Student: The target is the co-chaperone DjlA N-terminal domain-containing protein from Sorangium.

Target, whose residues take no prefix: MPLMSPPPLKTLDEPNLEALIELMFLAAFADGEFSQEEKLHFFRSVESLTDRRIPQSTMDELIKTVVAQLQKEGRAARLASLKERLPSPQARKVAFSLAAQVVVADGIVRTSERELLLDVAAALELDQTEAAEVVRRLAAS

Starting antibody Fv, with chains H: and L: each numbered sequentially: VH: QVQLQESGPGLVKPSQTLSLTCSFSGFSLSEVTVIVGWIRQPSGKGLEWLAHITFGDGKRYNPSLKSRLTISKDTSKNQVSLKITSVTAADTAVYFCAHLDTYKGTFDYWGQGTLVTVSS VL: DIQMTQSTSSLSASVGDRVTITCRASQSTKRFVNWYQQKPGKAVKLLIYYADKLESGVPSRFSGSGSGTDYTLTISSLQQEDFATYFCQQNLDRPYTFGQGTKLEIK

The predicted pose of the binder on its target:
Amino acid sequence: MPLMSPPPLKTLDEPNLEALIELMFLAAFADGEFSQEEKLHFFRSVESLTDRRIPQSTMDELIKTVVAQLQKEGRAARLASLKERLPSPQARKVAFSLAAQVVVADGIVRTSERELLLDVAAALELDQTEAAEVVRRLAAS
Amino acid sequence: QVQLQESGPGLVKPSQTLSLTCSFSGFSLSEVTVIVGWIRQPSGKGLEWLAHITFGDGKRYNPSLKSRLTISKDTSKNQVSLKITSVTAADTAVYFCAHLDTYKGTFDYWGQGTLVTVSS
Amino acid sequence: DIQMTQSTSSLSASVGDRVTITCRASQSTKRFVNWYQQKPGKAVKLLIYYADKLESGVPSRFSGSGSGTDYTLTISSLQQEDFATYFCQQNLDRPYTFGQGTKLEIK
């Protein structure tokens, strides 16, 4: 039987996985700029937090698309798109928790990253008190 | 097509501030994220990355020069500027601006460069 | 900081020659090395990224190779327009750094 190439990102088991990864990216790299070392670290964090082994070529292709869309449309529009692709409040809470965890993966939440996470929470229409408490607990650990 | 053009003073006296401007064409107004950096080359020498600026007004500086560098952007004029304070003869170089493709990690479009000479 | 070293500052070669230019990093760059071409009075041109990937519009006589700390740029059959200065550059981590350059001259 022939070896199958890695599936496109949208054929992964969970229908919102692309949206989750984009949200994690927007939280980790708010300005869309990163070194290759930072990109590799992000890939490892995504695999750890989602418990998924995602081929590097698939992650590279997703990041290429996410960067291109961010450059074309801007952060506010990309966050609005993610809200539409995460239709339930529970899905939005899970997505926010994963985004916050990827930001903390390096151990210390900085002021700018905290502000970005709260912007994400607002864009997803999450309870701002709950979101602030999640960010505060992650920053304290 | 994407084009970058450097503009600078040509001649600057020691201890003054060197100001450079990079103007772009070929970017549409719908492009909200453009990453532009500055790279210089002293005569007969190699290339040195100085700084770049991101769409979120994020700024990255070469640590060896950080105390003297200020990068900024003016989105209404489609321009990025670099200031270098307290210049000396060591700052004499051709200065390039370049687009940074963060996905590939490449400086994929460069201006033709502008010579700045620091001399009394 | 990662230092990039091009130990050869200039090379002489004839049209039709195979030319190899080398670059060594002070630590592994995990193949995140780019190659650029510079001609006087012209914009710098990207040739190769990620050690061996050819940028769109670059002639196929250019190729790259390497891993870890050792990288090479090869021009398989030198053309008149290839006489220029060539720089390697690492983009693994900031500050981004370039080699000193290798000037390719007509023999």
């Amino acid at each position: 039987m022939p070896l199958m190439s890695p599936p496109p990102l949208k054929t992964l088991d969970e229908p919102n996985l692309e949206a989750l990864i984009e949200l994690m990216f927007l939280a980790a790299f708010a300005d869309g700029e990163f070194s290759q070392e930072e990109k590799l670290h992000f890939f490892r964090s995504v695999e750890s937090l989602t418990d998924r082994r995602i081929p590097q070529s698939t992650m590279d292709e997703l990041i290429k698309t996410v960067v291109a869309q961010l450059q074309k449309e801007g952060r506010a529009a990309r966050l609005a798109s993610l809200k539409e692709r995460l239709p339930s409040p529970q899905a939005r809470k899970v997505a926010f928790s994963l985004a916050a965890q990827v930001v903390v993966a390096d151990g210390i939440v900085r002021t700018s990253e905290r502000e970005l996470l709260l912007d994400v929470a607002a864009a997803l229409e999450l309870d701002q008190t709950e979101a602030a408490e999640v960010v505060r607990r992650l920053a304290a650990s | 097509q994407v084009q970058l053009q450097e503009s600078g003073p040509g001649l600057v006296k020691p201890s003054q501030t060197l100001s450079l401007t990079c103007s772009f064409s070929g970017f549409s107004l719908s492009e909200v994220t453009v990453i532009v950096g500055w790279i210089r080359q002293p005569s007969g020498k190699g290339l040195e990355w100085l700084a770049h600026i991101t769409f979120g007004d994020g700024k990255r500086y070469n640590p060896s020069l950080k105390s003297r560098l200020t990068i900024s952007k003016d989105t209404s004029k489609n321009q990025v500027s670099l200031k270098i304070t307290s210049v000396t003869a060591a700052d004499t170089a051709v200065y390039f601006c370049a687009h940074l493709d963060t996905y590939k990690g490449t400086f994929d479009y460069w201006g033709q460069g502008t010579l700045v000479t620091v001399s009394s | 900081d990662i230092q990039m070293t091009q130990s050869t500052s200039s090379l002489s070669a004839s049209v039709g020659d195979r030319v190899t230019i080398t670059c060594r990093a002070s630590q592994s760059t995990k193949r995140f090395v780019n190659w650029y071409q510079q001609k006087p009075g012209k914009a710098v041109k990207l040739l190769i990224y990620y050690a061996d990937k050819l940028e769109s519009g670059v002639p196929s006589r250019f190729s790259g190779s390497g891993s870890g700390t050792d990288y090479t740029l090869t021009i398989s059959s030198l053309q008149q327009e290839d006489f220029a200065t060539y720089f390697c550059q690492q983009n693994l981590d900031r500050p981004y750094t370039f080699g000193q350059g290798t000037k390719l001259e007509i023999k």

All structures and binding effects here are computed predictions, not measurements.

In which direction does the first round, H:G58V+L:Y96H, push predicted binding?

Tutor: Sharply downward, so the start remains our reference, the best design so far. H:G58 only grazes D31, as L:Y96 does E33, F34 and S35. The variant cannot be placed reliably on the target. Valine may crowd a spot suited to glycine, but neither mutation is tested alone.

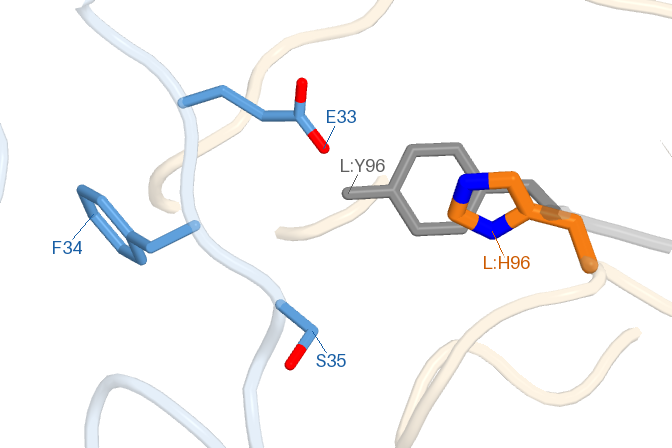
L:Y96H beside E33, F34 and S35, with the old side chain gray, the new one orange and target residues blue. In every panel, a dashed line is a polar contact in that particular model; a bond that most other predictions lack is treated as absent in the text.

Student: After H:T54N+H:T102F+L:R94H, should the binder attach better?

Tutor: No, it should attach far less well. In the reference, H:T54 rests against D31 and E33, H:T102 hydrogen-bonds to the F34 backbone, and L:R94 forms salt bridges with E33 and E38. Mostly neutral histidine would probably weaken those bridges, but the variant has no dependable structure to check.

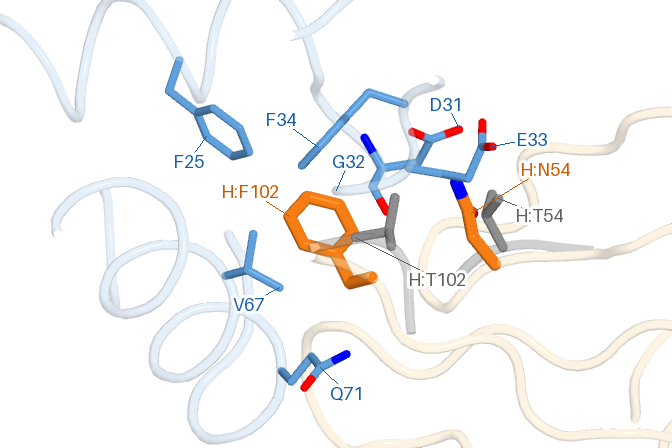
H:T102F and H:T54N laid onto the earlier pose, with F25, D31, E33 and F34.

Student: Is H:I35G predicted to bind more strongly?

Tutor: Yes, and it becomes the reference. This CDR-H1 isoleucine lies against E33, whereas glycine makes no lasting contact. Nearby, H:E31 meets Q71, and H:V32 gains contact with V67 and a backbone hydrogen bond to Q71, although the H:R60 salt bridge to E33 goes. Any benefit seems indirect, perhaps from the loop settling differently.

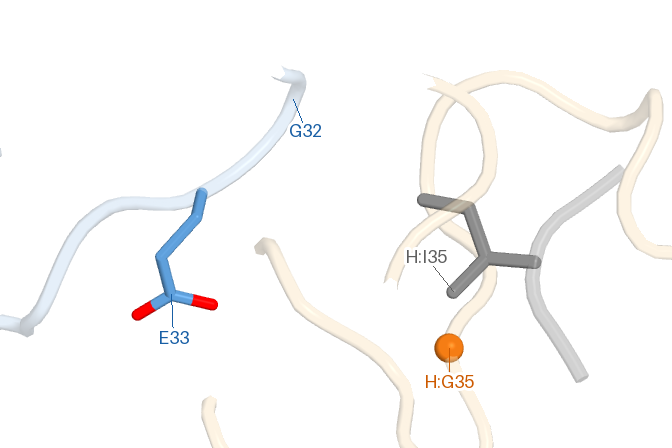
H:I35G beside G32 and E33.

Student: For L:R94Q+L:Y96S, what is the direction of any change?

Tutor: Downward: predicted binding deteriorates. In CDR-L3, glutamine gives up the bridges to E33 and E38, and serine loses the tyrosine's light touch on E33 through S35. Removing a positive charge from this acidic patch is a likely cause, though the mutations come together.

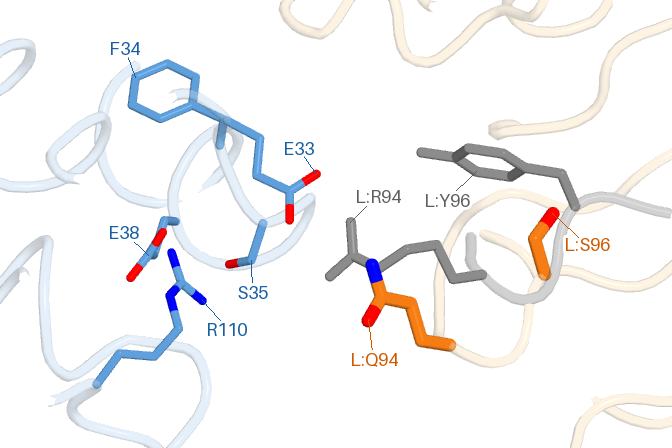
L:R94Q and L:Y96S with E33, F34, S35, E38 and R110.

Student: Should H:V32G+H:Y103G bind worse than the reference?

Tutor: Yes, the prediction is far worse. H:V32 lies against V67, L70 and Q71 on a target helix, while H:Y103 in CDR-H3 covers F34, K39, D60 and I63. Glycines remove both side chains and may loosen the loops, which could explain why no convincing bound arrangement emerges.

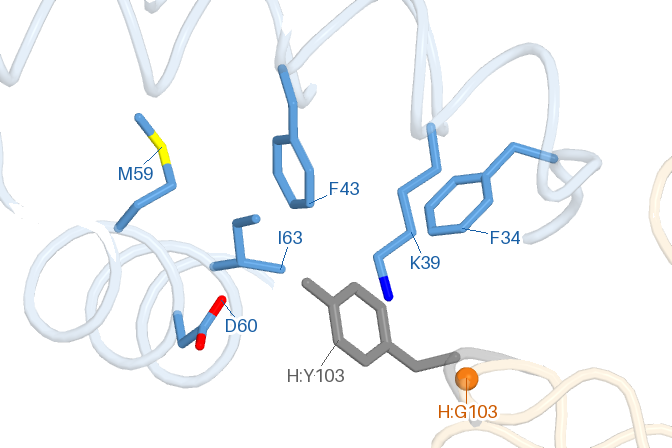
H:Y103G with F34, K39, D60 and I63.

Student: Which way does H:G56Y+H:Y103F+L:D93R push binding?

Tutor: Nowhere much in the prediction, so the reference stays. H:Y56 reaches D31, G32 and R75, and L:R93 bridges to E37, where both old residues hardly touch the target. H:F103 keeps most of the tyrosine's contacts but loses D60, including its hydrogen bond. Gains and losses may cancel.

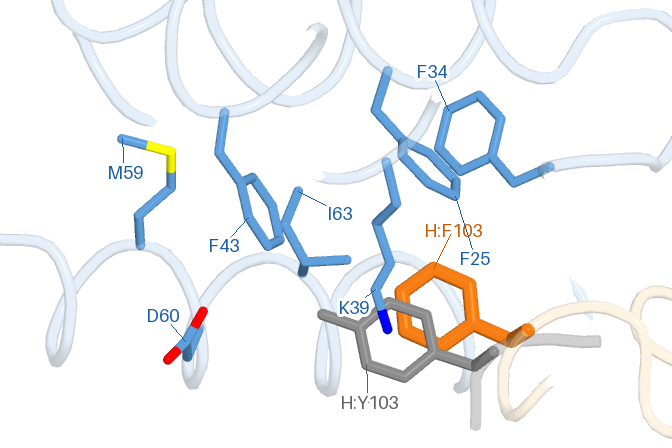
H:Y103F with F34, K39, D60 and I63.

Student: Does the binder attach better after L:R94L?

Tutor: No, it is predicted to attach far less well. Leucine makes no stable contact, and the bridges to E33 and E38 vanish. This single mutation suggests that pairing with the glutamates outweighs the arginine's closeness to the positive R110.

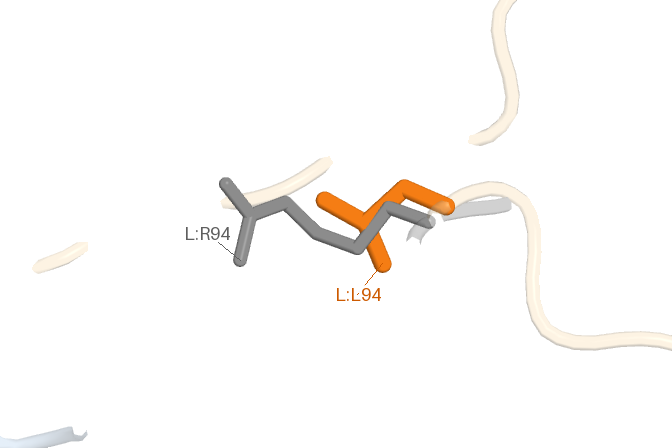
L:R94L with the old binder laid onto the new pose and no target residue near enough to draw.

Student: Is H:T102F alone predicted to bind more strongly?

Tutor: No, it appears comparable and is not kept. In this reference, threonine only skims G32, F34 and Q36. Phenylalanine settles against E33 and F34, with a backbone hydrogen bond to Q36, but the extra contacts bring no evident gain.

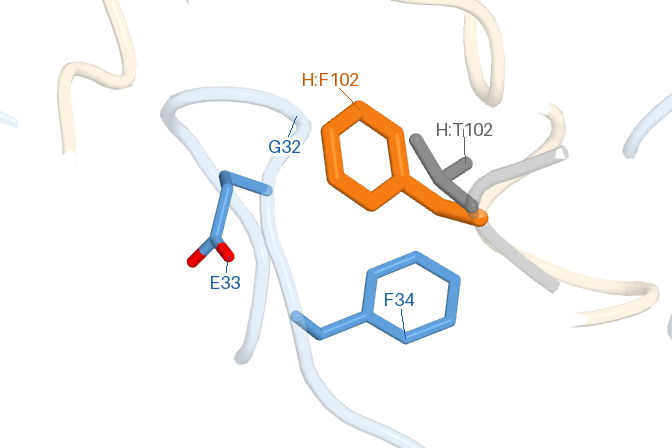
H:T102F beside G32, E33 and F34.

Student: For H:E31D+H:G58A, which way does binding move, if at all?

Tutor: Downward, by the prediction. The shorter H:D31 loses contact with Q71. In CDR-H2, H:A58 touches D31 and E33 but lacks the glycine's backbone hydrogen bond with D31. Either loss could matter.

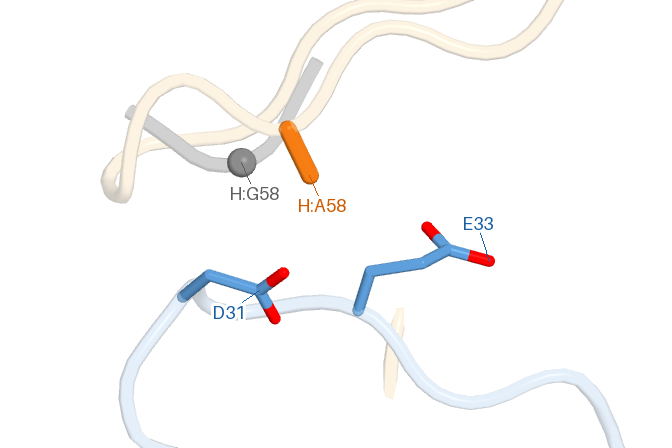
H:G58A beside D31 and E33.

Student: Should H:F55H+H:G56Y+L:D93R bind worse than the reference?

Tutor: No, it is expected to bind better, and all three are carried forward. H:H55 gives up the phenylalanine's contact with G32, H:Y56 spreads over D31, G32 and R75, and L:R93 replaces a negative charge near E37 with a salt bridge. The last two also appear in the neutral sixth round, so the difference lies in adding H:F55H, retaining H:Y103, or both.

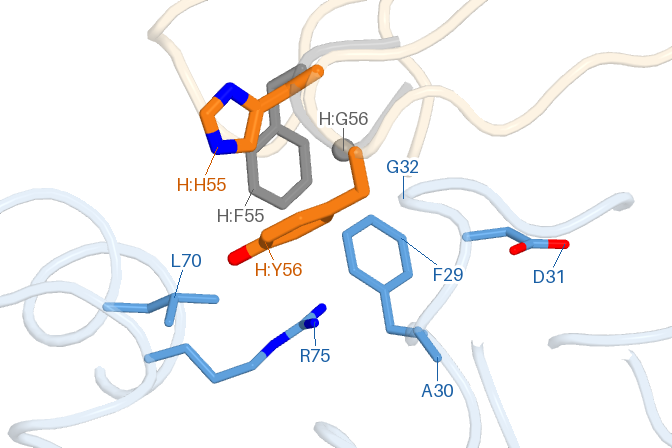
H:G56Y and H:F55H with F29, D31, G32 and R75.

Student: In which direction does H:G35I+H:T102F push binding?

Tutor: Upward in the prediction, giving a new reference. The restored H:I35 only brushes G32 and E33. At H:102, threonine's hydrogen bonds with the G32 and F34 backbones give way to a ring lying against F25, F29, F34 and K39, plus a backbone hydrogen bond to K39. That aromatic cluster plausibly suits phenylalanine. Yet H:T102F alone is neutral earlier, and removing H:I35 helps earlier, so the effects seem to depend on the surrounding residues.

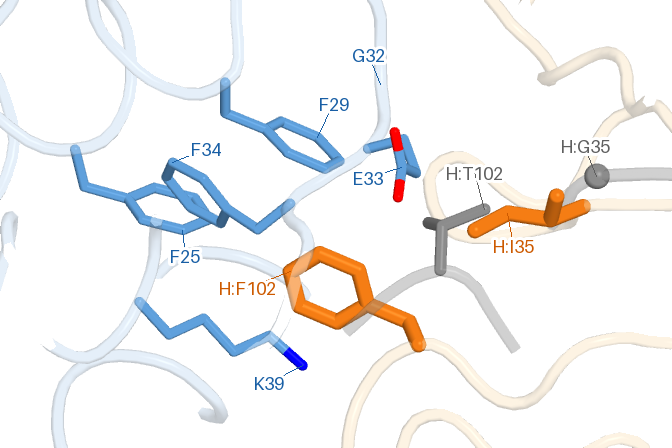
H:T102F and H:G35I with F25, F29, E33, F34 and K39.

Student: After H:G58S+H:K104R, should the binder attach better?

Tutor: No, it is modelled about as before, so neither is kept. Serine leans on D31, which glycine only grazes. H:104 bonds to Q36 through its backbone, which arginine supplies just as lysine does.

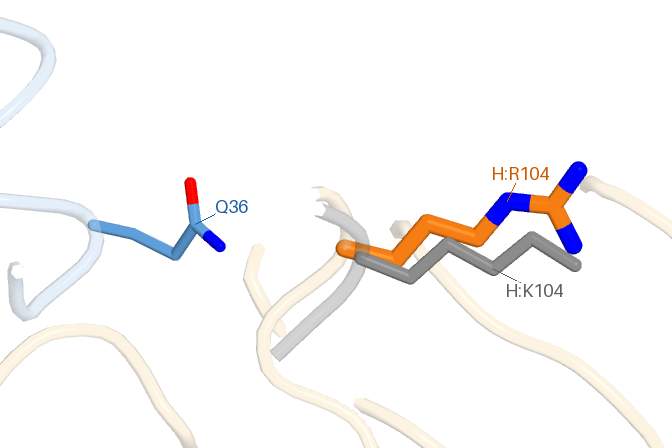
H:K104R beside Q36.

Student: Is H:T33D predicted to bind more strongly?

Tutor: No, it appears comparable, and the reference stands. Both residues sit against V67, and the new charge finds no partner.

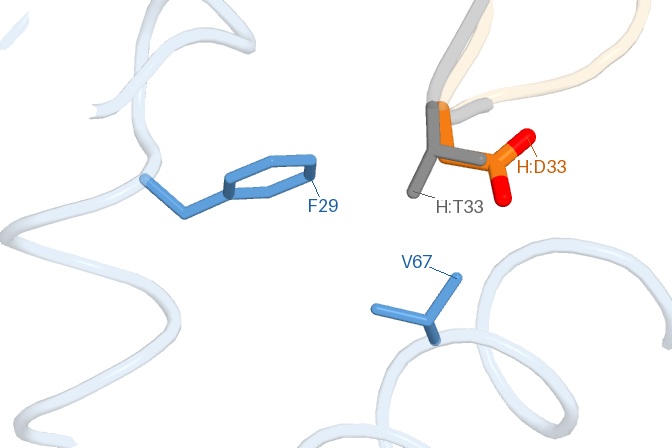
H:T33D beside F29 and V67.

Student: For H:K104H, what is the direction of any change?

Tutor: No real change is predicted, so lysine stays. The backbone bond from this position to Q36 persists, again suggesting that the side chain matters little.

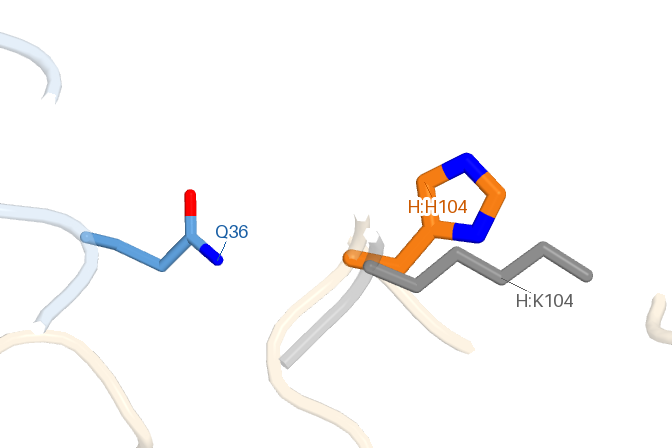
H:K104H beside Q36.

Student: Should H:G58L+L:L92S+L:Y96R bind worse than the reference?

Tutor: Yes, it is predicted to be worse. H:L58 presses on D31 and E33, while H:R60 loses its bridge to D31. L:S92 trades leucine's packing against E37 for added hydrogen bonds, and L:R96 turns a hydrogen bond to E33 into a salt bridge. New polar contacts may not repay the cost of shedding water, but the contacts do not single out a cause.

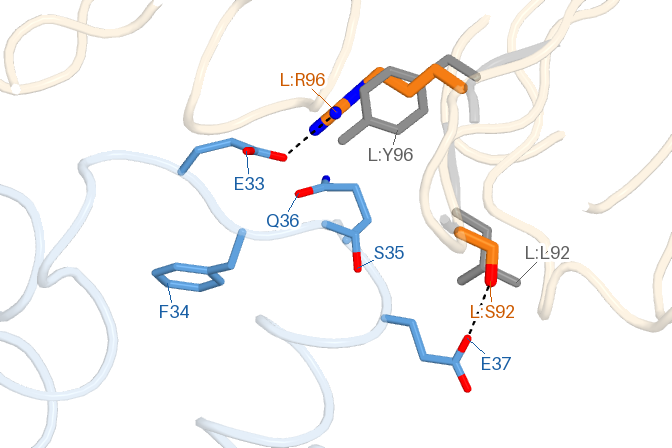
L:L92S and L:Y96R with E33, S35, Q36 and E37.

Student: Which design ranks highest overall?

Tutor: The one from round eleven, predicted to bind far better than the start, with a confidently modelled interface. It carries H:F55H+H:G56Y+H:T102F+L:D93R, with H:I35 back in place.

Its sequence: VH: QVQLQESGPGLVKPSQTLSLTCSFSGFSLSEVTVIVGWIRQPSGKGLEWLAHITHYDGKRYNPSLKSRLTISKDTSKNQVSLKITSVTAADTAVYFCAHLDFYKGTFDYWGQGTLVTVSS VL: DIQMTQSTSSLSASVGDRVTITCRASQSTKRFVNWYQQKPGKAVKLLIYYADKLESGVPSRFSGSGSGTDYTLTISSLQQEDFATYFCQQNLRRPYTFGQGTKLEIK

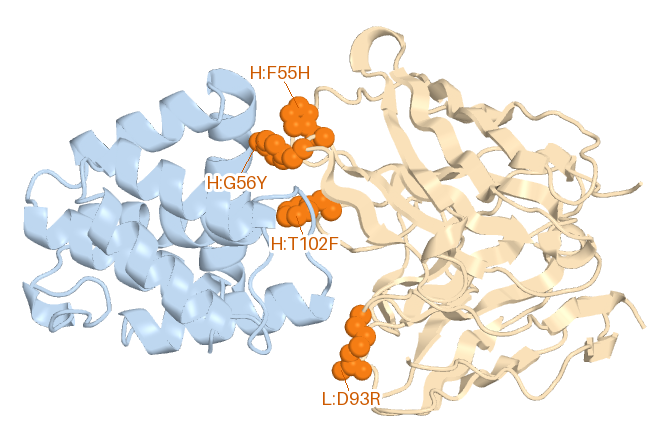
The whole final complex, with the target pale blue, the binder pale orange and side chains that differ from the start as orange spheres.

Student: What does this target want from a binder?

Tutor: The predictions favor positive side chains facing its glutamates, most clearly L:R94 at E33 and E38. L:R93 at E37 fits that pattern, though it is only tested in combination. They also favor designs with aromatic rings at H:102, against F25, F29 and F34, and at H:56, against F29, D31 and R75, with benefits that depend on accompanying residues. A small hydrophobic H:V32 covers L70 and Q71, H:Y103 adds packing and backbone bonds to Q36 and K39, and L:L92 holds E37. H:33 and H:104 tolerate the replacements tried.

The predictions argue against removing the charge at L:94 or stripping H:32 and H:103 to glycine together. More tentatively, they disfavor nonpolar side chains at H:58 and replacements of L:Y96, which appear only in combinations predicted to bind worse.